# Editing a nanobody against a muconolactone isomerase domain-containing protein

The target is a muconolactone isomerase domain-containing protein from Bacteroidota.

Target sequence: MMKDIYLVHITLPDVFTPKFYALIPPHRNKINELLEQGVIRSYSLDMERKNIWVFIEGISEQEVMDILSTFPIIKEVKVNITELAYFDSAPINFPDLIMN

Starting nanobody, numbered sequentially: QVQLVESGGGMVQPGGSLRLSCAASGFTFSDYIMAWVRRAPGKGPEWVSTILQDPDETYYADSVKGRFTISRDNAKNTLYLQMNSLKPEDTALYYCARMDEEKVDLGGFDGFYWGQGTQVTVSS

In silico complex, binder last:
Amino acid sequence: MMKDIYLVHITLPDVFTPKFYALIPPHRNKINELLEQGVIRSYSLDMERKNIWVFIEGISEQEVMDILSTFPIIKEVKVNITELAYFDSAPINFPDLIMN
Amino acid sequence: QVQLVESGGGMVQPGGSLRLSCAASGFTFSDYIMAWVRRAPGKGPEWVSTILQDPDETYYADSVKGRFTISRDNAKNTLYLQMNSLKPEDTALYYCARMDEEKVDLGGFDGFYWGQGTQVTVSS
Repeated sequence: MMKDIYLVHITLPDVFTPKFYALIPPHRNKINELLEQGVIRSYSLDMERKNIWVFIEGISEQEVMDILSTFPIIKEVKVNITELAYFDSAPINFPDLIMN
Repeated sequence: QVQLVESGGGMVQPGGSLRLSCAASGFTFSDYIMAWVRRAPGKGPEWVSTILQDPDETYYADSVKGRFTISRDNAKNTLYLQMNSLKPEDTALYYCARMDEEKVDLGGFDGFYWGQGTQVTVSS
């Protein structure tokens, strides 16, 4: 079954409270788990610490929403999901094509 | 000169218990969120537990919830982790960690000041 790639834009709160700080370590645990599984293809944070961009594999937008619901920070952030027609990245996606 | 010194690790059989301690010095301990993070052989860091400046505010990874209890004694500048019902999967180097809120971000564990770690080994 083919999976699609979704771009998820996460907008972080303007001010981090102590309770938000407490969510960061469990959130990093969840992200590390999903990266190991290949469910998350990439995970980025901007220099101002206001935005996260995540590329997530899923068979539907509903599956992506279900994955996002497991993020410890989910209730404290805003998310926007965009289905991508195509996703390409540097050499990890084409490991042996240039050997010849 | 910030120091975090962990102790209390050792070898135990499955089902056993250990109590980890972390002696803190060189900073105002009660002002900081504190955590335990562990690293199993061949794996990256895994967050275990967090305690806020308010000692009643505690958080646990699902893998340890109900078995581990984090606590702190602000008068003694000491962080604790009571580990019960230990499993082979709990085998790891356990680090005491201070959260530097200005540096911590969602990109990694770089915003923590780390101790040297104490080894916990659970095997039959």

All structures and binding effects are computed rather than measured, and may be mistaken.

## 1. L106F and F109L

In the binder's CDR3, L106 sits in a largely hydrophobic target pocket (L12, F20, I24, H27, I52, I73), and F109 rests on target R28. With L106F and F109L, the variant is predicted to roughly match the starting design, which remains the baseline. F106 additionally reaches target F16 and L45, while L109 makes no lasting contact, so gains and losses may cancel.

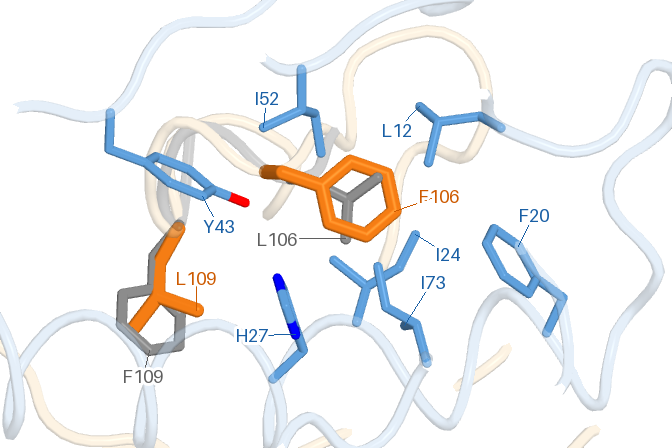
L106F and F109L with target F20, I24 and H27; old side chains are gray, new ones orange and target residues blue. Throughout, dashed lines are the polar contacts of just the one model drawn; the text follows the consensus of the predictions, so the two can differ.

## 2. L52V and E101L

Binder L52 (CDR2) grazes target P18 and A22, while E101 (CDR3) meets target Y21 through packing and a backbone hydrogen bond. The binder bearing L52V and E101L is predicted to engage less tightly than the baseline. It cannot be placed reliably, leaving the cause open.

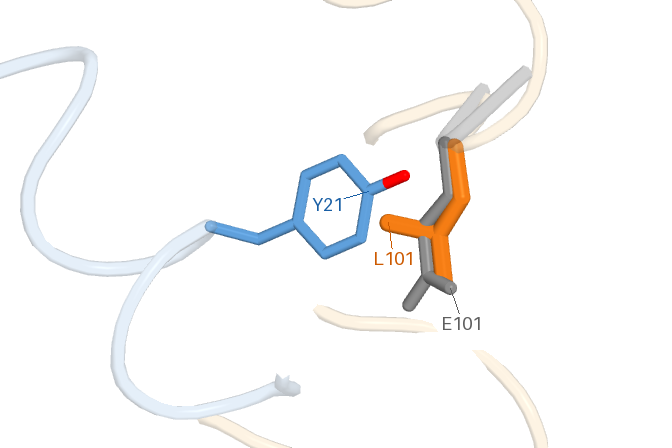
E101L beside target Y21.

## 3. I33P and F109Y

Binder I33 (CDR1) brushes target P18 and Y21, and F109 lies against target R28. With I33P and F109Y, the binder ends up with worse predicted binding. No dependable complex emerges; proline might distort CDR1, but neither edit is isolated.

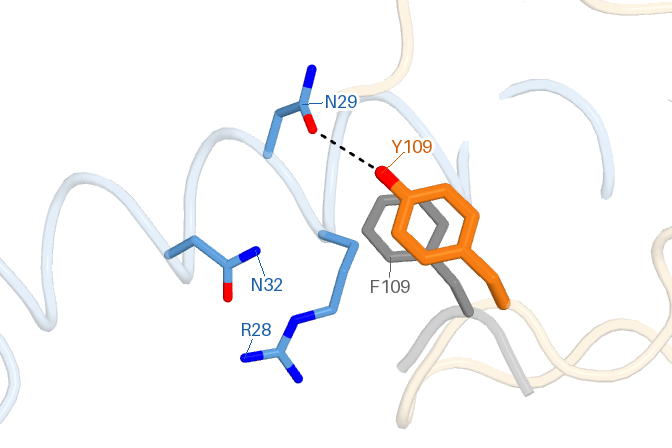
F109Y with target R28, N29 and N32.

## 4. L52N and G107A

Binder L52 skims target P18 and A22, and G107 (CDR3) makes a backbone hydrogen bond to target R28. If the binder takes on L52N and G107A, its engagement is expected to be impaired. The binding geometry is uncertain, so contacts offer no explanation.

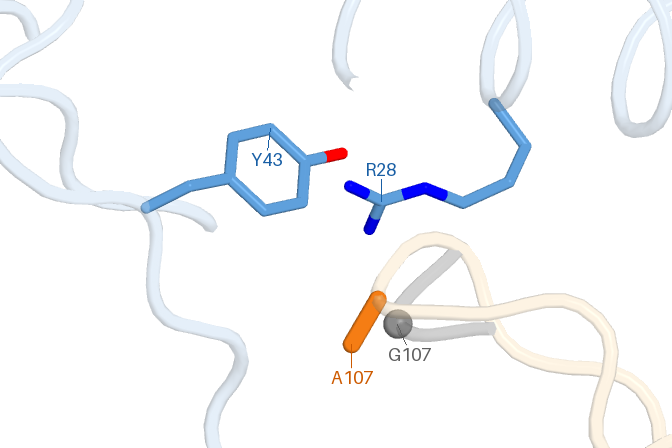
G107A with target R28 and Y43.

## 5. L52F, L106R and F109Y

These edits replace binder residues that graze target P18 and A22 (L52), fill the pocket (L106) and lean on target R28 (F109). The variant is predicted to bind worse. No placement is trustworthy, although burying charged arginine in a hydrophobic pocket is plausibly costly.

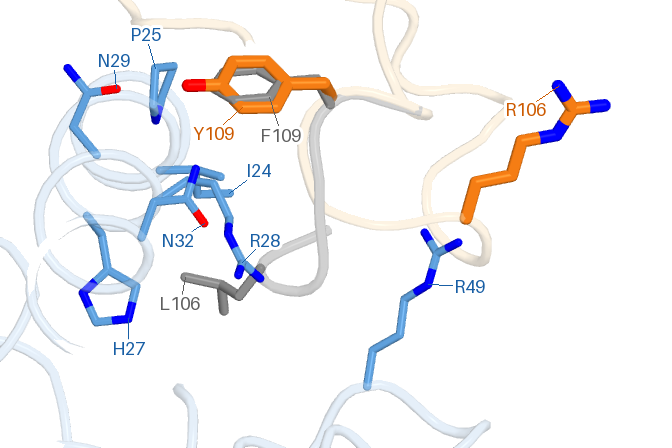
L106R and F109Y superimposed on the baseline pose, with target I24, H27 and R28.

## 6. L52H, E57D and F109S

Binder L52 and E57 (CDR2) lightly touch the target helix bearing P18, K19 and A22, while F109 meets target R28. For L52H, E57D and F109S together, predicted binding is lower. Without a reliable complex, no single edit can be blamed.

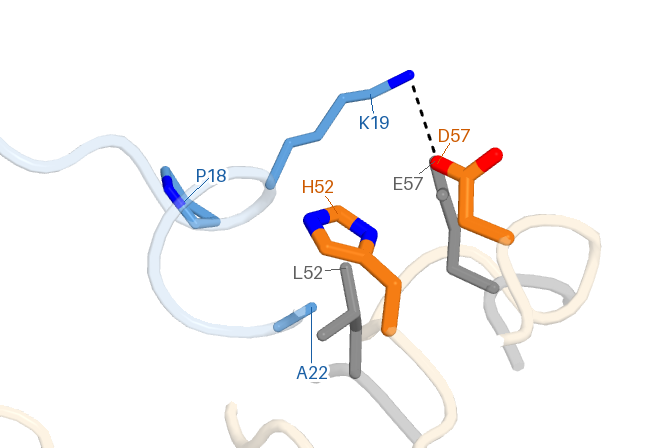
L52H and E57D with target P18, K19 and A22.

## 7. Y59N, L106V and G107I

Binder Y59 (CDR2) contacts target A22, L106 occupies the pocket, and G107 hydrogen-bonds to target R28. If these edits go ahead, the baseline is expected to be roughly matched, and it stays in place. V106 covers less of the pocket and N59 only brushes target P26, but I107 adds packing against target Y43, S44 and L45, possibly compensating.

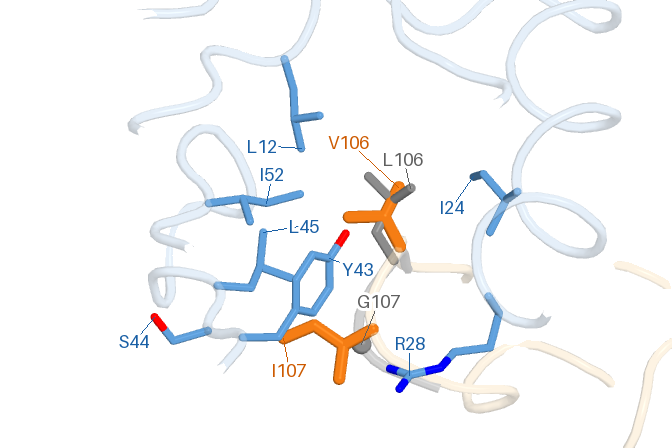
L106V and G107I with target I24, Y43, S44 and L45.

## 8. E102D and F109D

In CDR3, E102 makes a backbone hydrogen bond to target R49, and F109 abuts target R28. The binder bearing E102D and F109D is predicted to engage about as tightly as the baseline, which is retained. Neither aspartate holds a contact, suggesting that the old interactions are dispensable.

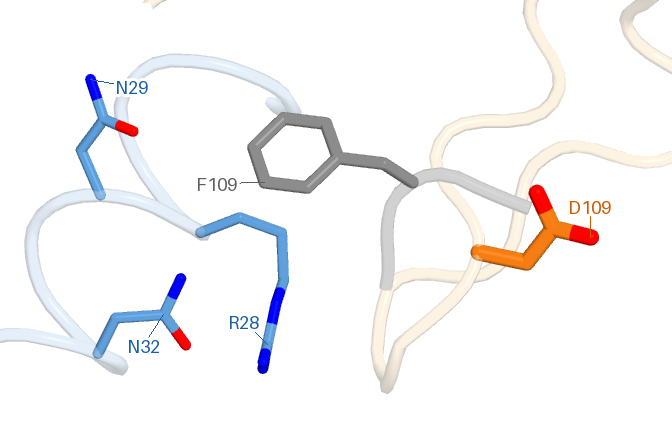
F109D with target R28, N29 and N32.

## 9. L52T and E57Y

Binder L52 only skims target P18 and A22, as E57 does target K19. With L52T and E57Y, the binder ends up with better predicted binding and becomes the baseline. T52 packs against target P18 and Y57 against K19, while binder I33 and T50 settle onto the same helix. Closer packing may outweigh the hydrogen bonds lost to target Y21 and N29.

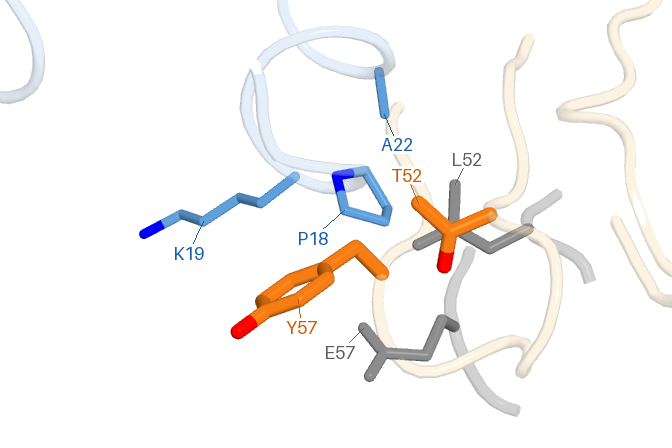
L52T and E57Y with target P18, K19 and A22.

## 10. Y59V

Binder Y59 now touches target A22, L23 and P26. If the binder takes on Y59V, its engagement is expected to be enhanced, and the edit is kept. V59 retains target A22, which binder Y57 now also reaches. The smaller side chain may let that tyrosine seat better.

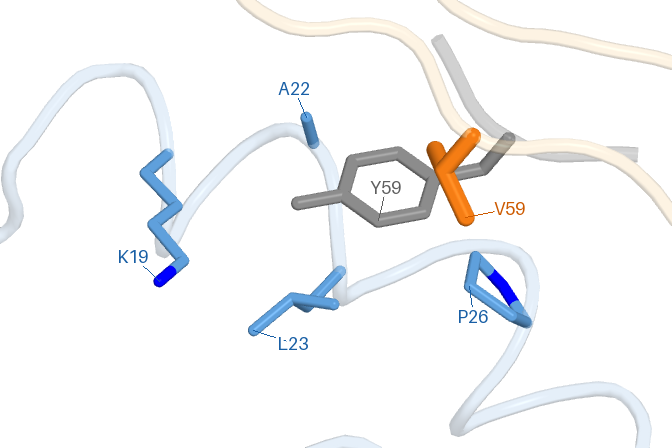
Y59V with target K19, A22, L23 and P26.

## 11. T50M, D105N and G108D

Binder T50 (CDR2) rests on target A22; in CDR3, D105 grazes target I24, L45 and R49, and G108 grazes R28. The T50M, D105N and G108D variant is predicted to bind far worse. M50 extends to target P25 and D108 makes a backbone hydrogen bond to R28. These gains do not explain the loss, though methionine may crowd the helix.

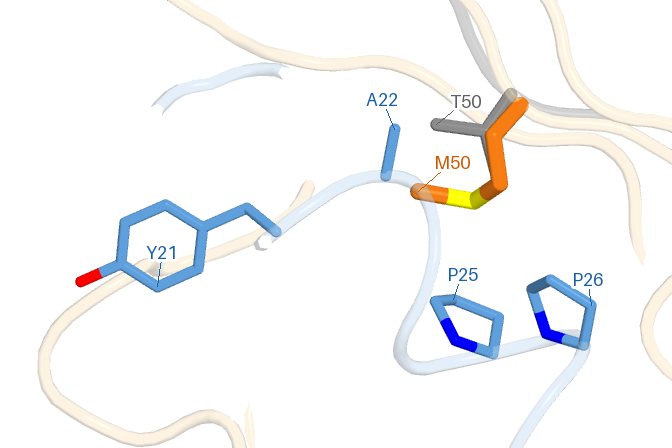
T50M with target Y21, A22, P25 and P26.

## 12. G108D

Binder G108 has only a glancing contact with target R28. For G108D alone, predicted binding is about steady, and the baseline stands. D108 remains marginal to R28, apparently leaving its charge unused. The preceding loss therefore probably involves T50M or D105N.

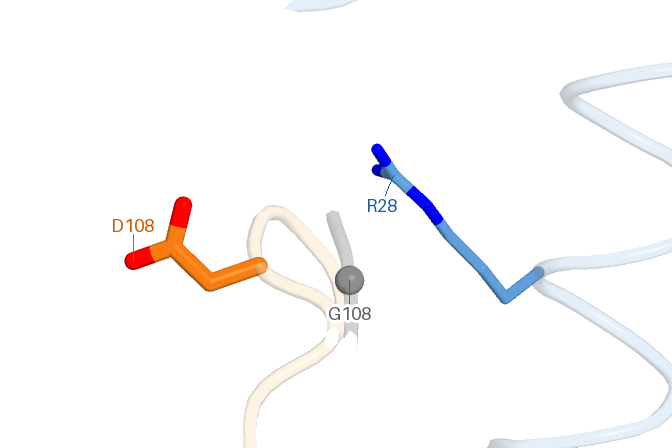
G108D beside target R28.

## 13. D105N, L106F and G108D

Binder D105 brushes target I24, L45 and R49, L106 packs against L12, I24 and I52, and G108 skims R28. With all three edits, the baseline is predicted to be outperformed, and the variant replaces it. F106 additionally reaches target F16, F20, H27 and L45, and N105 rests on L45. D108 forms a salt bridge with target R28 and a hydrogen bond to N32.

A fuller pocket and charge pairing at its rim may cooperate, since L106F (variant 1) and G108D (variant 12) bring no clear gain apart. The acceptance of D105N here also points toward T50M as the liability in variant 11.

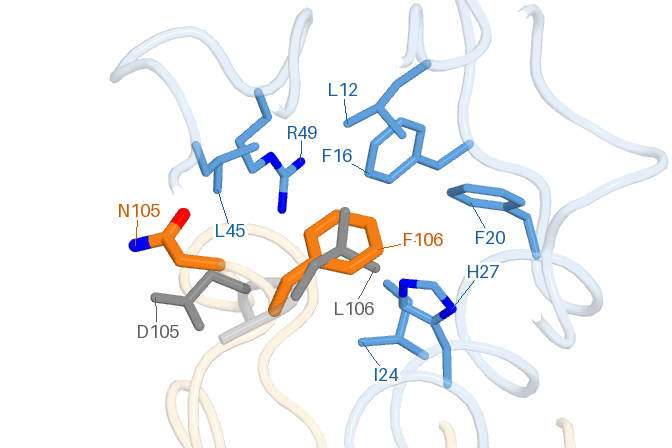
L106F and D105N with target F16, F20, L45 and R49.

## 14. T50H and F106L

Binder T50 contacts target A22, and F106 fills the pocket. The binder bearing T50H and F106L is predicted to engage far less tightly than the baseline. Its placement is unresolved. Leucine is compatible with earlier complexes, so bulk at position 50 is again suspect, perhaps compounded by poorer pocket filling.

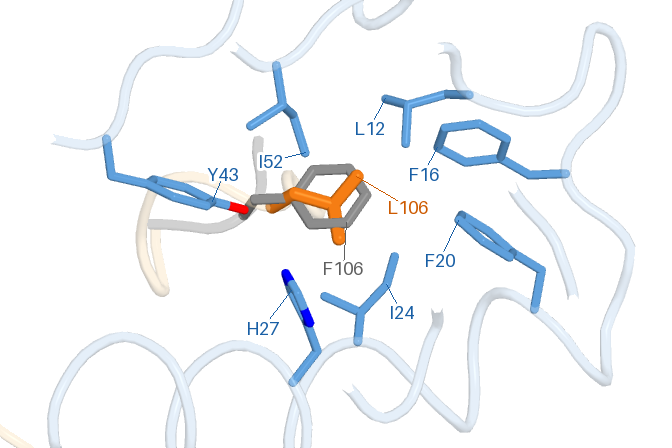
F106L with target L12, F16, F20 and I24.

## 15. T52L and N105D

Binder T52 lies against target P18, and N105 against target L45. With the reversions T52L and N105D, the binder ends up with far worse predicted binding. L52 spreads across target P18, K19 and A22, but binder Y57 and V59 lose A22, and D105 only grazes L45 and R49. Leucine may displace its CDR2 neighbors, although N105D could also contribute.

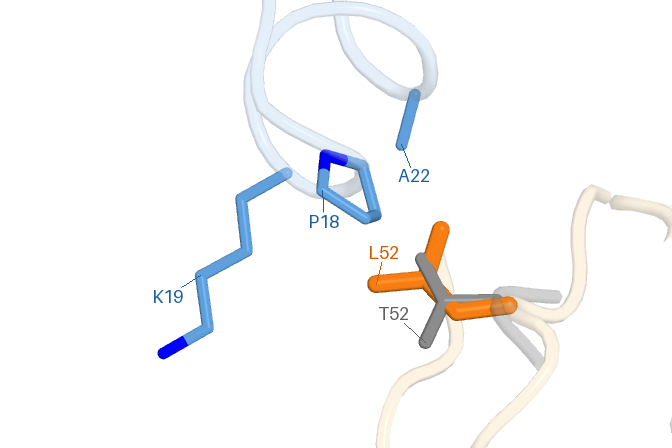
T52L with target P18, K19 and A22.

## 16. K103Q and F109L

Neither K103 nor F109 in CDR3 now touches the target consistently. If the binder takes on K103Q and F109L, its engagement is expected to be enhanced, and both are carried forward. The new residues also lack lasting contacts, but binder F112 gains target P25. The benefit may be indirect, through loop shape; that contact alone is no explanation, as it also appears in variants 1 and 8.

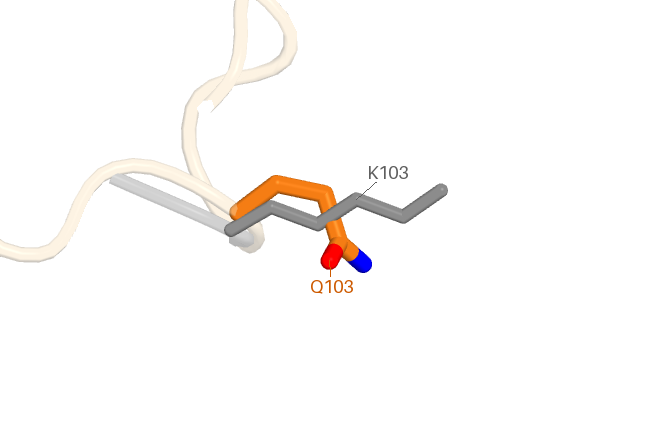
K103Q, with no target residue near enough to draw.

## 17. Y57E, V104S and D108G

Binder Y57 covers target K19, A22 and L23, V104 (CDR3) packs against I24, and D108 bonds with R28 and N32. The Y57E, V104S and D108G variant is predicted to bind far worse. E57 keeps only target K19, S104 trades I24 for Y21, and G108 merely brushes R28. Lost packing and charge pairing probably add up.

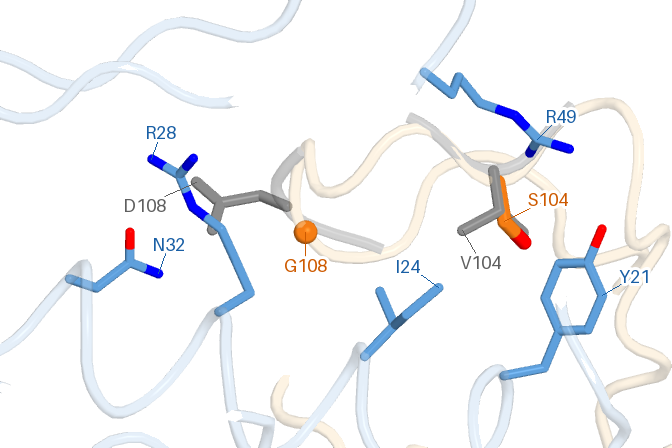
V104S and D108G with target Y21, I24, R28 and N32.

## 18. Y57N and V104S

Binder Y57 spans target K19, A22 and L23, while V104 touches I24 and makes a backbone hydrogen bond to R49. For Y57N with V104S, predicted binding is lower. N57 holds no contact and S104 keeps only the backbone bond, suggesting that nonpolar surface matters at one or both positions. Retaining D108 may help explain the smaller loss than in variant 17.

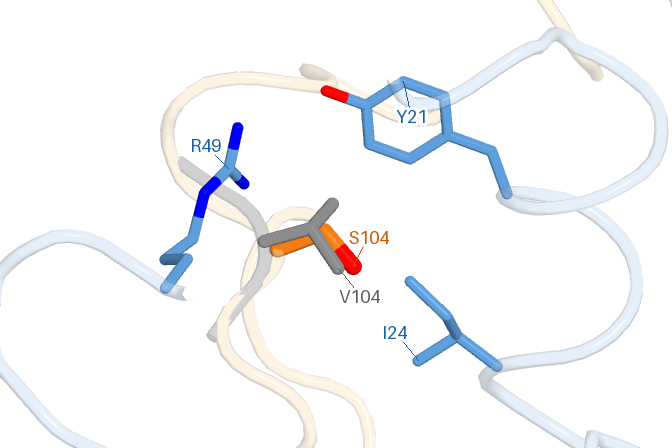
V104S with target Y21, I24 and R49.

## 19. T52A, E101V and E102D

Binder T52 meets target P18, E101 contacts Y21 and R49, and E102 grazes R49. If T52A, E101V and E102D go ahead, the baseline is predicted to be the better binder by far. V101 and D102 preserve their predecessors' contacts, whereas A52 loses target P18. Alanine may be too small, though effects of the CDR3 edits cannot be excluded.

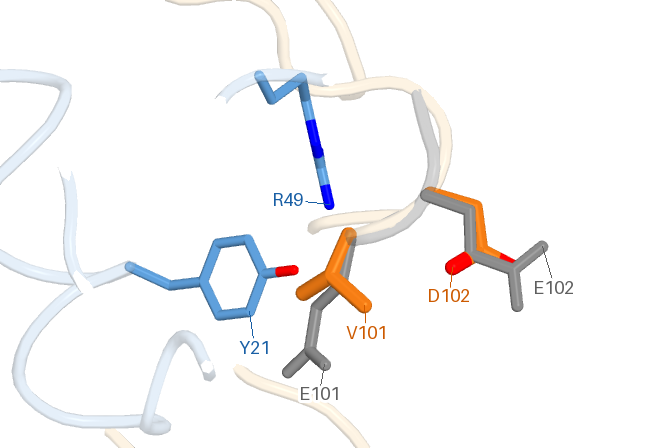
E101V and E102D with target Y21 and R49.

## Final design and target preferences

Variant 16 is the best overall, with a confidently modelled interface and far better predicted binding than the start. It carries L52T, E57Y, Y59V, K103Q, D105N, L106F, G108D and F109L.

Final sequence: QVQLVESGGGMVQPGGSLRLSCAASGFTFSDYIMAWVRRAPGKGPEWVSTITQDPDYTVYADSVKGRFTISRDNAKNTLYLQMNSLKPEDTALYYCARMDEEQVNFGDLDGFYWGQGTQVTVSS

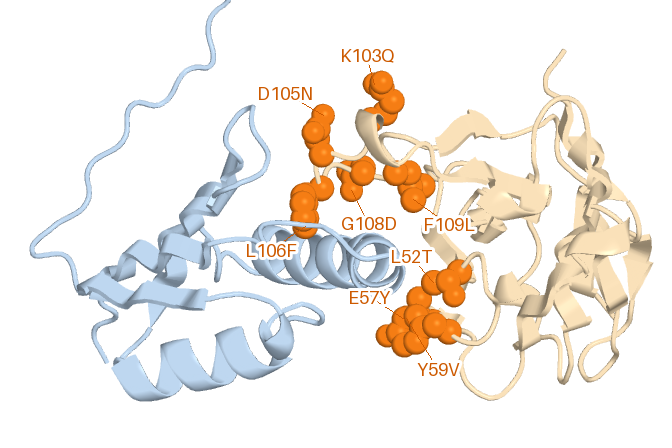
The final complex, with the target pale blue, the binder pale orange and side chains differing from the start as orange spheres.

In CDR3, the predictions favor a combination: aromatic F106 in the hydrophobic pocket, neutral N105 against target L45, and acidic D108 paired with target R28 and N32. Nonpolar V104 covers target I24 and, like E101, makes a backbone hydrogen bond to R49.

Along the target helix, they favor compact binder side chains at 50, 52 and 59 (threonine, threonine and valine) beside aromatic Y57. Binder I33, W47, M99 and F112 complete the packing around target P18, Y21, P25 and P26.

Most edits are tested in groups, so the cautions are inferences: the predictions disfavor bulk at binder position 50, leucine or alanine in place of T52, arginine in the pocket, and trading Y57 and V104 for polar residues that give up their packing.